Our target was 2-amino-4-hydroxy-6-hydroxymethyldihydropteridine pyrophosphokinase, a folate biosynthesis enzyme from Verrucomicrobiae.

Here is its sequence: MATVICPRSALVALGSNLGPSEELIHLAIDLLQKHVDARIVTSALWKTTPMDCPEGSPSFVNAAMALHANSDLDPESLLHTLLSIEAKLGRKRSGIANEPRPMDMDLIACGPHQRESTLLTLPHPRFHLRPFVLAPLSEVAPDWILPGQEKTIETLWLDMKESQSNLGLSRLT

And here is the starting 64-residue minibinder: MREMYAAYLAKMKALPPEDRHPYFLRIKFEVFDELKSSGEYESNPEVREEFREFLRIMVEELDQ

The two are predicted to dock like this:
């Protein structure tokens, strides 16, 4: 049953390609749970092969969360929390390009909010083009329609699978 | 739990609070690299589960 994302809901994508990526994703989820008054639904972990990296580059581990809060979520406040968790888990701000990242947490959508600033674009402008984002999102919010989209997340994911024979993804068990 | 995890946690608790976060960042990689090089990380789900729990406890100590 298709539904428009409600003001008390949010979607967060997670990724890691440095160090103990699976453990860091679980830690990030635990830390977010401590900071938000929300029920968190998590996807399985997914492994991806980086397409634009040198041969032998570490794979990404990706996941997603759906937040179901008890009150309307503020996108800038939630972003601040995500950035603080990234820093705690070792995200470096050295300015060196293409540094591996122990933890990326991307705000994909926060209720009906739309943003277009240097700090935050909502919904995330490329989520629907990324199999490593769509696959885990389809597990936590398959029926949701995000601002600017006409299709559910599940339909976006199925269309992507139909259009490509090899997405470079495997679900971890 | 591995005895080496208890040693790392004891060392962390003995550090000044401002030194604990850099210690955590370093130890998570050192232990991970050791577990990978021994082959244990990839071959044994219980090793991964123990390591996850160790990291969770270290993060809890950062908040103290």
């Amino acid at each position: 049953m298709a539904t428009v994302i409600c003001p008390r809901s949010a979607l967060v994508a997670l990724g890691s390609n440095l160090g103990p990526s699976e453990e860091l994703i679980h830690l990030a989820i635990d830390l977010l749970q401590k900071h938000v008054d929300a029920r968190i639904v998590t996807s399985a972990l997914w492994k991806t092969t980086p397409m634009d990296c040198p041969e032998g580059s570490p794979s990404f581990v990706n996941a997603a969360m759906a937040l179901h809060a008890n009150s309307d979520l503020d996108p800038e406040s939630l972003l601040h929390t995500l950035l603080s968790i990234e820093a705690k888990l070792g995200r470096k701000r050295s300015g060196i390009a293409n540094e591996p990242r122990p933890m990326d947490m991307d705000l994909i959508a926060c209720g009906p909010h739309q943003r277009e600033s240097t700090l935050l674009t909502l919904p995330h402008p490329r989520f629907h083009l990324r199999p490593f984002v769509l696959a885990p999102l389809s597990e936590v919010a398959p029926d949701w329609i995000l601002p600017g989209q006409e299709k559910t997340i599940e339909t976006l994911w199925l269309d992507m699978k139909e259009s490509q024979s090899n997405l470079g993804l495997s679900r971890l068990t | 739990m591995r005895e080496m995890y208890a040693a790392y946690l004891a060392k962390m608790k003995a550090l000044p609070p401002e030194d604990r976060h850099p210690y955590f960042l370093r130890i998570k990689f050192e232990v991970f690299d050791e577990l990978k090089s021994s082959g244990e990380y990839e071959s044994n789900p219980e090793v991964r589960e123990e390591f996850r729990e160790f990291l969770r406890i270290m993060v809890e100590e950062l908040d103290q």

The site combined a helical stretch of the target, from Glu22 to Lys34, with the loop at Leu18 to Pro20 and a helix end at Ala87 to Gly90. The binder faced it with its second and third helices and the loop between them. The structures were computed, as was every judgment of whether binding rose, fell or held. Each variant was made from the running best and compared with it.

## Variant 1

The predicted verdict on Phe29Ile with Asn44Ser was improved binding. In helix 2, Phe29 had rested against the target's Leu18, Gly19 and Pro20, whereas isoleucine only grazed the last two. Loop position 44 had no lasting contact either way, so the contacts did not explain the gain. Both substitutions entered the running best.

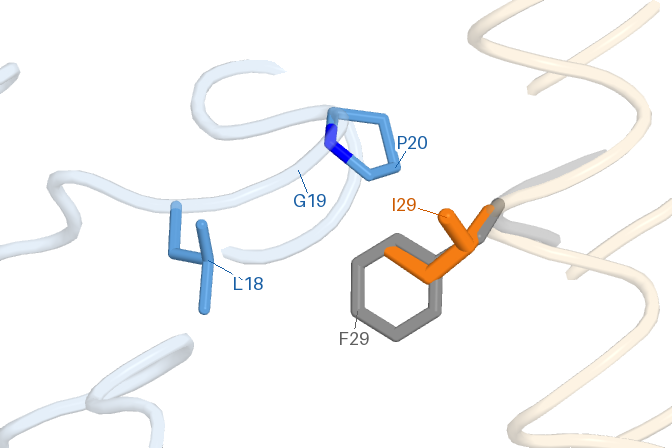
Phe29Ile beside target Leu18, Gly19 and Pro20, with the old side chain gray, the new one orange and the target's residues blue. In every panel, a dashed line is a polar contact in that particular model; some don't hold up in repeat predictions, and the text doesn't count them.

## Variant 2

For Leu25Tyr with Arg48Phe, predicted binding pointed sharply downward. Leu25 had lain against the target's Gly90, and Arg48, in helix 3, had brushed its Glu23. The variant could not be placed reliably, leaving it unclear which aromatic ring was responsible.

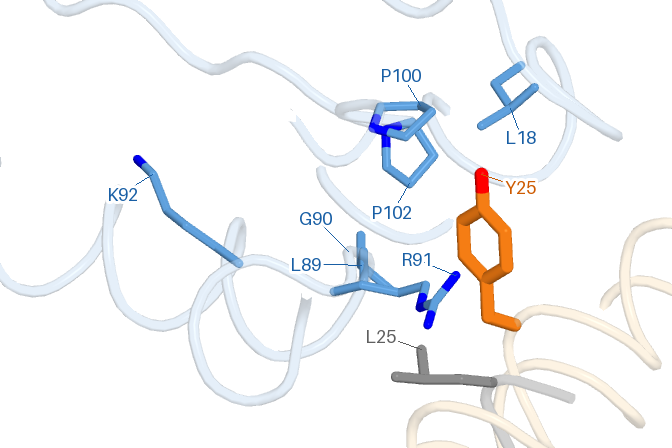
Leu25Tyr near target Leu89, Gly90 and Arg91.

## Variant 3

With Phe24Glu and Leu62Glu, binding dropped steeply in the model, and no dependable complex emerged. Phe24 had covered the target's Leu89, while Leu62 only skimmed its Lys88. A charge against that leucine was plausibly costly, though neither substitution was tested alone.

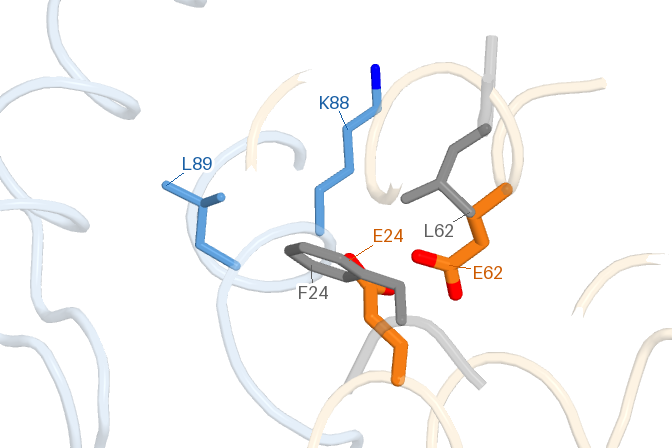
Phe24Glu and Leu62Glu near target Lys88 and Leu89.

## Variant 4

The computed verdict on Tyr41Asn with Arg52His was greatly reduced binding. The shorter asparagine lost the binder loop's hydrogen bond to target Glu23. His52 touched target His26 and Leu27 but lacked arginine's hydrogen bond to His26. A new salt bridge from binder Arg48 to target Glu22 apparently could not compensate.

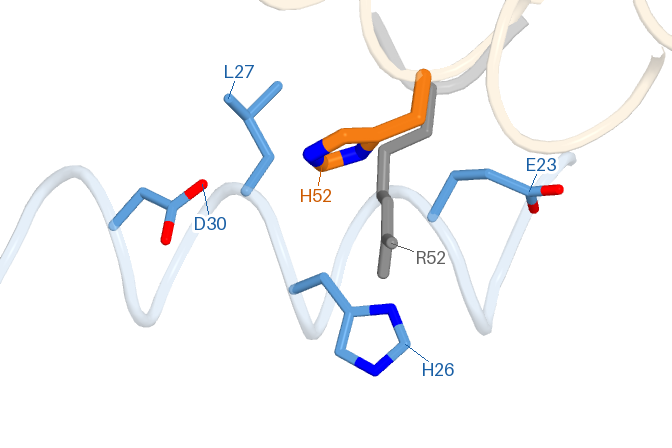
Arg52His among target Glu23, His26, Leu27 and Asp30.

## Variant 5

Leu25Ser with Lys28Gly sent predicted binding downward. Serine scarcely reached the target's Gly90, and glycine gave up lysine's packing on the target's Leu24. Helix 2 may have suffered from both the lost nonpolar surface and glycine's flexibility.

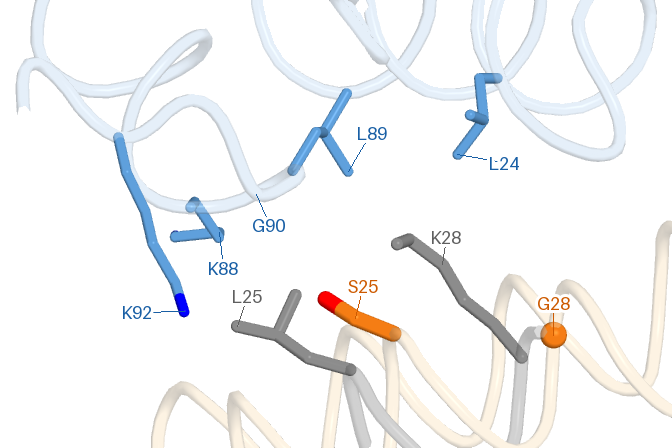
Leu25Ser and Lys28Gly near target Leu24, Leu89 and Gly90.

## Variant 6

With Leu25Ile and Phe32Leu, modelled binding fell. Ile25 still met the target's Gly90, and Leu32 still met its Gly19 and Pro20. The partners were unchanged, so any explanation probably lay in side-chain shape.

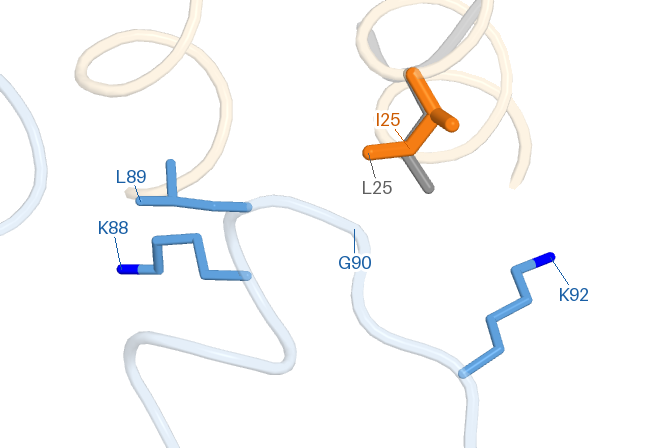
Leu25Ile near target Lys88, Leu89 and Gly90.

## Variant 7

The verdict on Leu25Thr with Lys28Thr was weaker predicted binding. Thr25 hardly touched the target's Gly90, and Thr28 settled on the target's Pro20 instead of Leu24. Threonine branches close to the backbone, which may have suited helix 2 poorly.

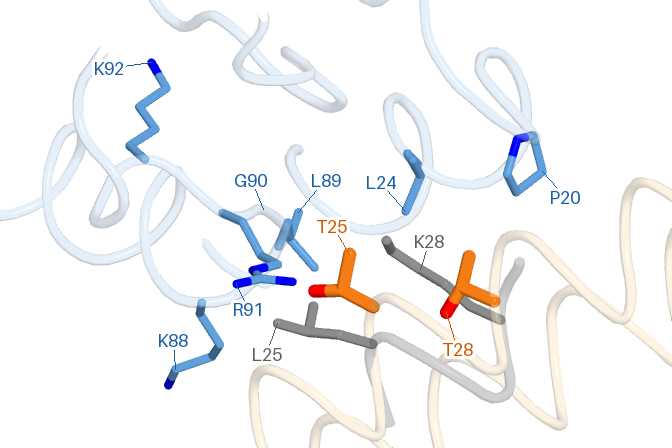
Leu25Thr and Lys28Thr near target Pro20, Leu24 and Gly90.

## Variant 8

For Phe32Arg with Arg52Tyr, the computed direction was steeply downward, with no trustworthy binding arrangement. The pair removed a ring from the target's Gly19 and Pro20 and an arginine from its Glu23 and His26. This result alone could not separate the two.

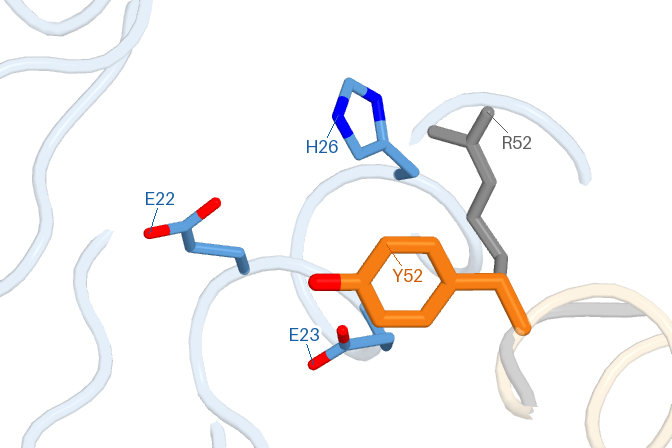
Arg52Tyr, overlaid on the earlier design's pose, near target Glu22, Glu23 and His26.

## Variant 9

With Arg52His alone, binding dropped heavily in the model, and the binder's placement was uncertain. Histidine perhaps lacked the reach to replace arginine's contacts with target Glu23 and His26. It could therefore have accounted for much of the loss in variant 4.

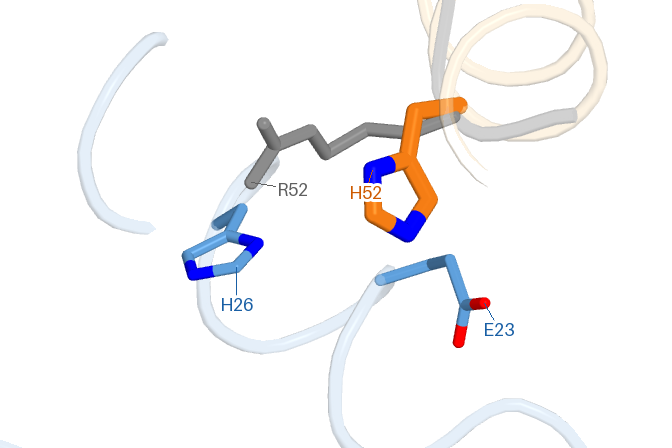
Arg52His near target Glu23 and His26.

## Variant 10

The predicted verdict on Phe51Thr was reduced binding. From helix 3, phenylalanine had leaned on the target's Pro20 and Glu23, while threonine made no lasting contact. It was probably too small, even though binder Arg52 gained a salt bridge to target Asp30.

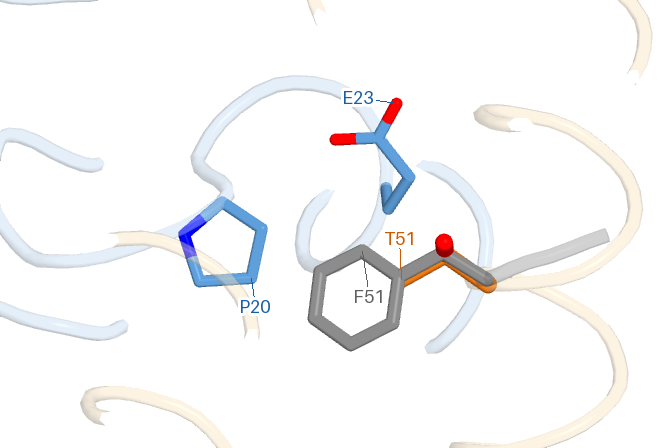
Phe51Thr near target Pro20 and Glu23.

## Variant 11

Arg52Tyr alone moved predicted binding upward and joined the running best. Tyrosine kept the packing on target Glu23 and His26, added Leu27, and hydrogen-bonded to Asp30 instead of His26. A long ring with a polar tip seemed to suit this mixed surface. That made Phe32Arg the likely problem in variant 8.

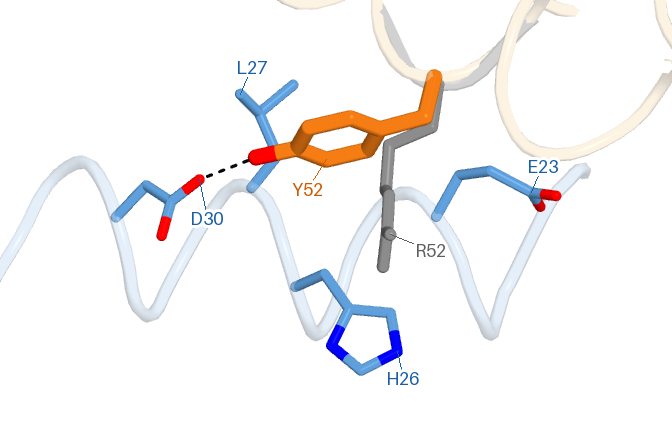
Arg52Tyr among target Glu23, His26, Leu27 and Asp30.

## Variant 12

With Phe51Tyr, modelled binding fell sharply. The ring still met the target's Pro20 and Glu23, while binder Val59 shifted from target Leu27 to Lys88. The contacts gave no clear cause, although the added hydroxyl may have been hard to accommodate.

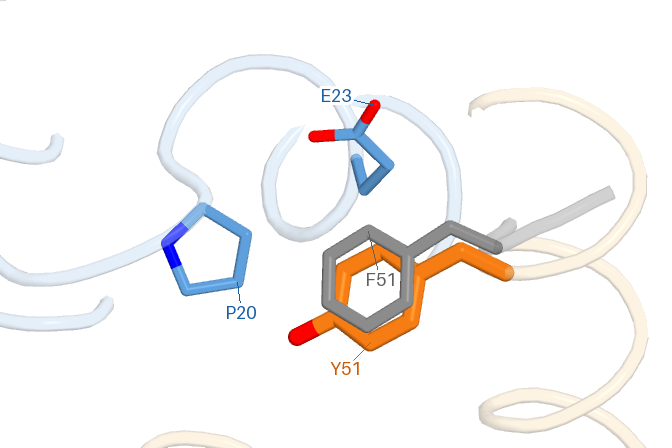
Phe51Tyr near target Pro20 and Glu23.

## Variant 13

The computed verdict on Tyr5Phe with Phe51Leu was improved binding, and both were carried forward. Position 5, in helix 1, made no steady contact before or after. Leu51 kept target Glu23 but released Pro20, which binder Leu55 took up. Binder Ile29 also gained target Leu18, and Val59 traded target Leu27 for Lys88. This repacking may have helped, but neither substitution was isolated.

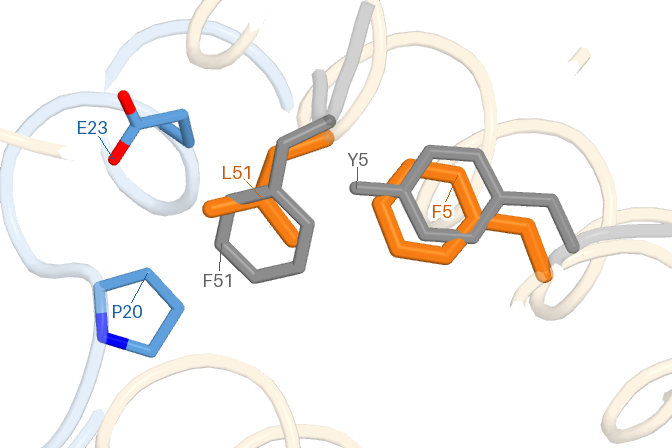
Phe51Leu and Tyr5Phe, with target Pro20 and Glu23.

## Variant 14

Lys28Ser moved predicted binding in neither direction and was not kept. Serine lost the target's Leu24 and only brushed its Pro20, while binder Val59 regained target Leu27. Lysine thus seemed dispensable here, so its loss alone was an unlikely explanation for variants 5 and 7.

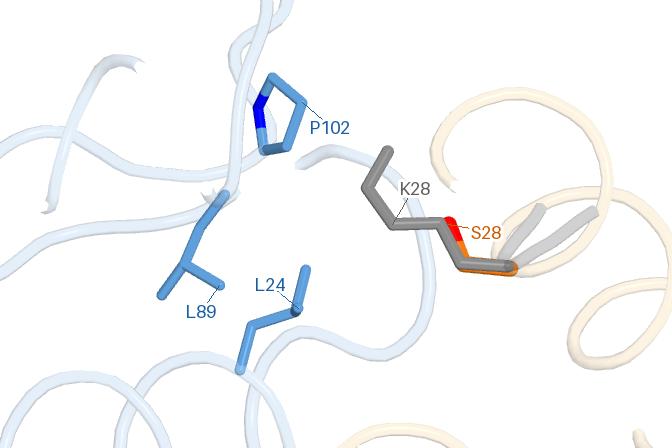
Lys28Ser near target Leu24, Leu89 and Pro102.

## Variant 15

With Phe32His, binding held about steady in the model. Histidine preserved the packing on target Gly19 and Pro20 and added a hydrogen bond to the Gly19 backbone. That bond may only have repaid the cost of shedding water from a polar ring. Phe32 stayed.

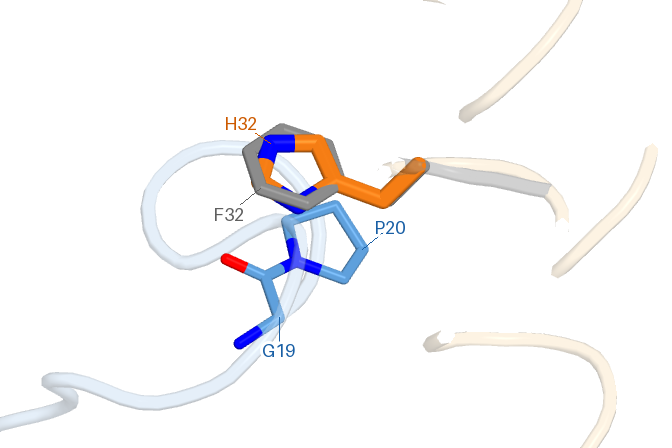
Phe32His against target Gly19 and Pro20.

## Variant 16

The predicted verdict on Leu25Met with Phe32His was essentially unchanged binding. Methionine reached target Leu89 as well as Gly90, His32 repeated its backbone hydrogen bond, and binder Arg48 formed salt bridges with target Glu22 and Glu23. The extra contacts brought no clear gain, and the running best stood.

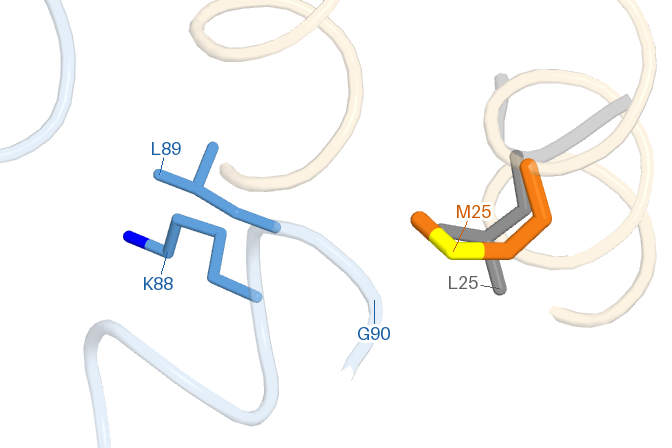
Leu25Met near target Lys88, Leu89 and Gly90.

## Variant 17

For Phe24Ala with Phe32Gln, predicted binding went far downward, and no reliable complex was found. The pair removed the rings covering target Leu89 on one side and Gly19 and Pro20 on the other. Either loss could have mattered.

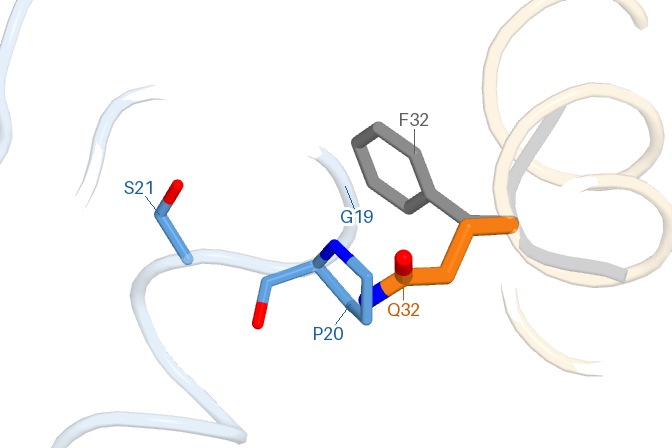
Phe32Gln, overlaid on the earlier design's pose, near target Gly19, Pro20 and Ser21.

## Variant 18

With Leu25Met alone, modelled binding stayed about level. Methionine again spanned the target's Leu89 and Gly90. A flexible nonpolar chain seemed a fair stand-in for leucine, but it was not adopted.

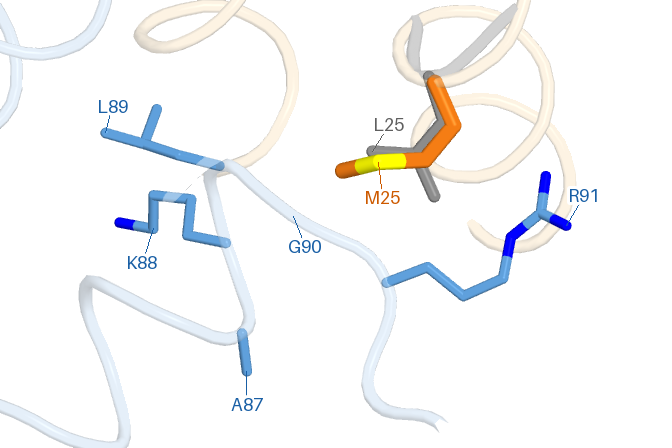
Leu25Met near target Ala87, Lys88, Leu89 and Gly90.

## Variant 19

The computed verdict on Ile29Phe with Leu51Phe was greatly reduced binding. Both restored rings recovered their original contacts, including target Pro20, while binder Leu55 lost that proline and Val59 moved from target Lys88 back to Leu27. Crowding around the proline was one possible cause. Neither reversal was kept.

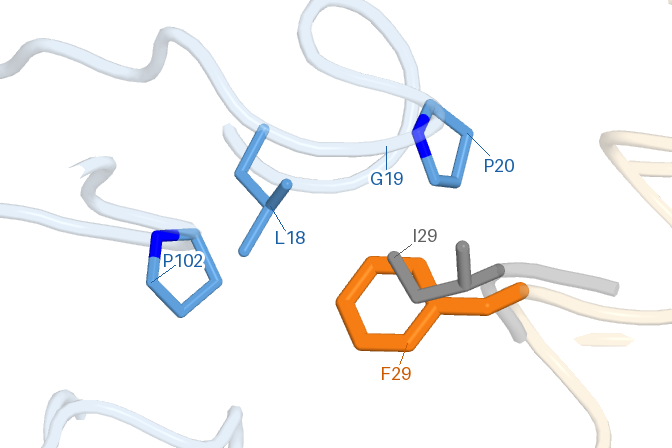
Ile29Phe near target Leu18, Gly19 and Pro20.

## The resulting design

The overall best was variant 13, carrying Tyr5Phe, Phe29Ile, Asn44Ser, Phe51Leu and Arg52Tyr. It had a confidently modelled interface and was predicted to bind far better than the start.

Here is its sequence: MREMFAAYLAKMKALPPEDRHPYFLRIKIEVFDELKSSGEYESSPEVREELYEFLRIMVEELDQ

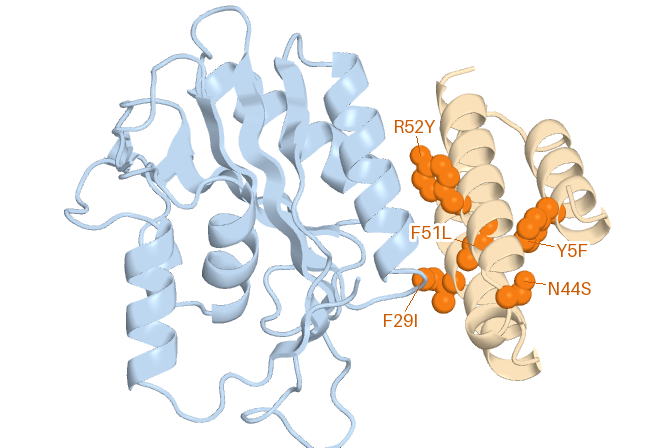
The whole final complex, with the target pale blue, the binder pale orange and the side chains that differ from the start as orange spheres.

So what did this target want? Along its first helical stretch, the predictions favored tyrosine at binder position 52, lying across target His26 and Leu27 and hydrogen-bonding to Asp30. Around the target's Leu18 to Pro20 loop and Glu23, they favored medium-sized aliphatic residues at binder positions 29 and 51, although each arrived with another substitution. A phenylalanine or histidine ring suited position 32.

At the other end, they favored keeping binder Phe24 on target Leu89, with leucine or methionine at binder position 25 against target Gly90. Binder Tyr41 held target Glu23, though it and Phe24 were only replaced in pairs. Binder position 28 tolerated serine. The binder's His21 and Asp63 engaged the backbone and charge of target Lys88, and its Leu55, Arg56 and Val59 supplied packing, but none of these was varied.

The predictions argued against histidine at binder position 52, threonine or tyrosine at 51 and, less directly, arginine at 32 or stripping the ring from 24. They favored side chains of the right size and shape, and extra contacts alone did not guarantee a gain.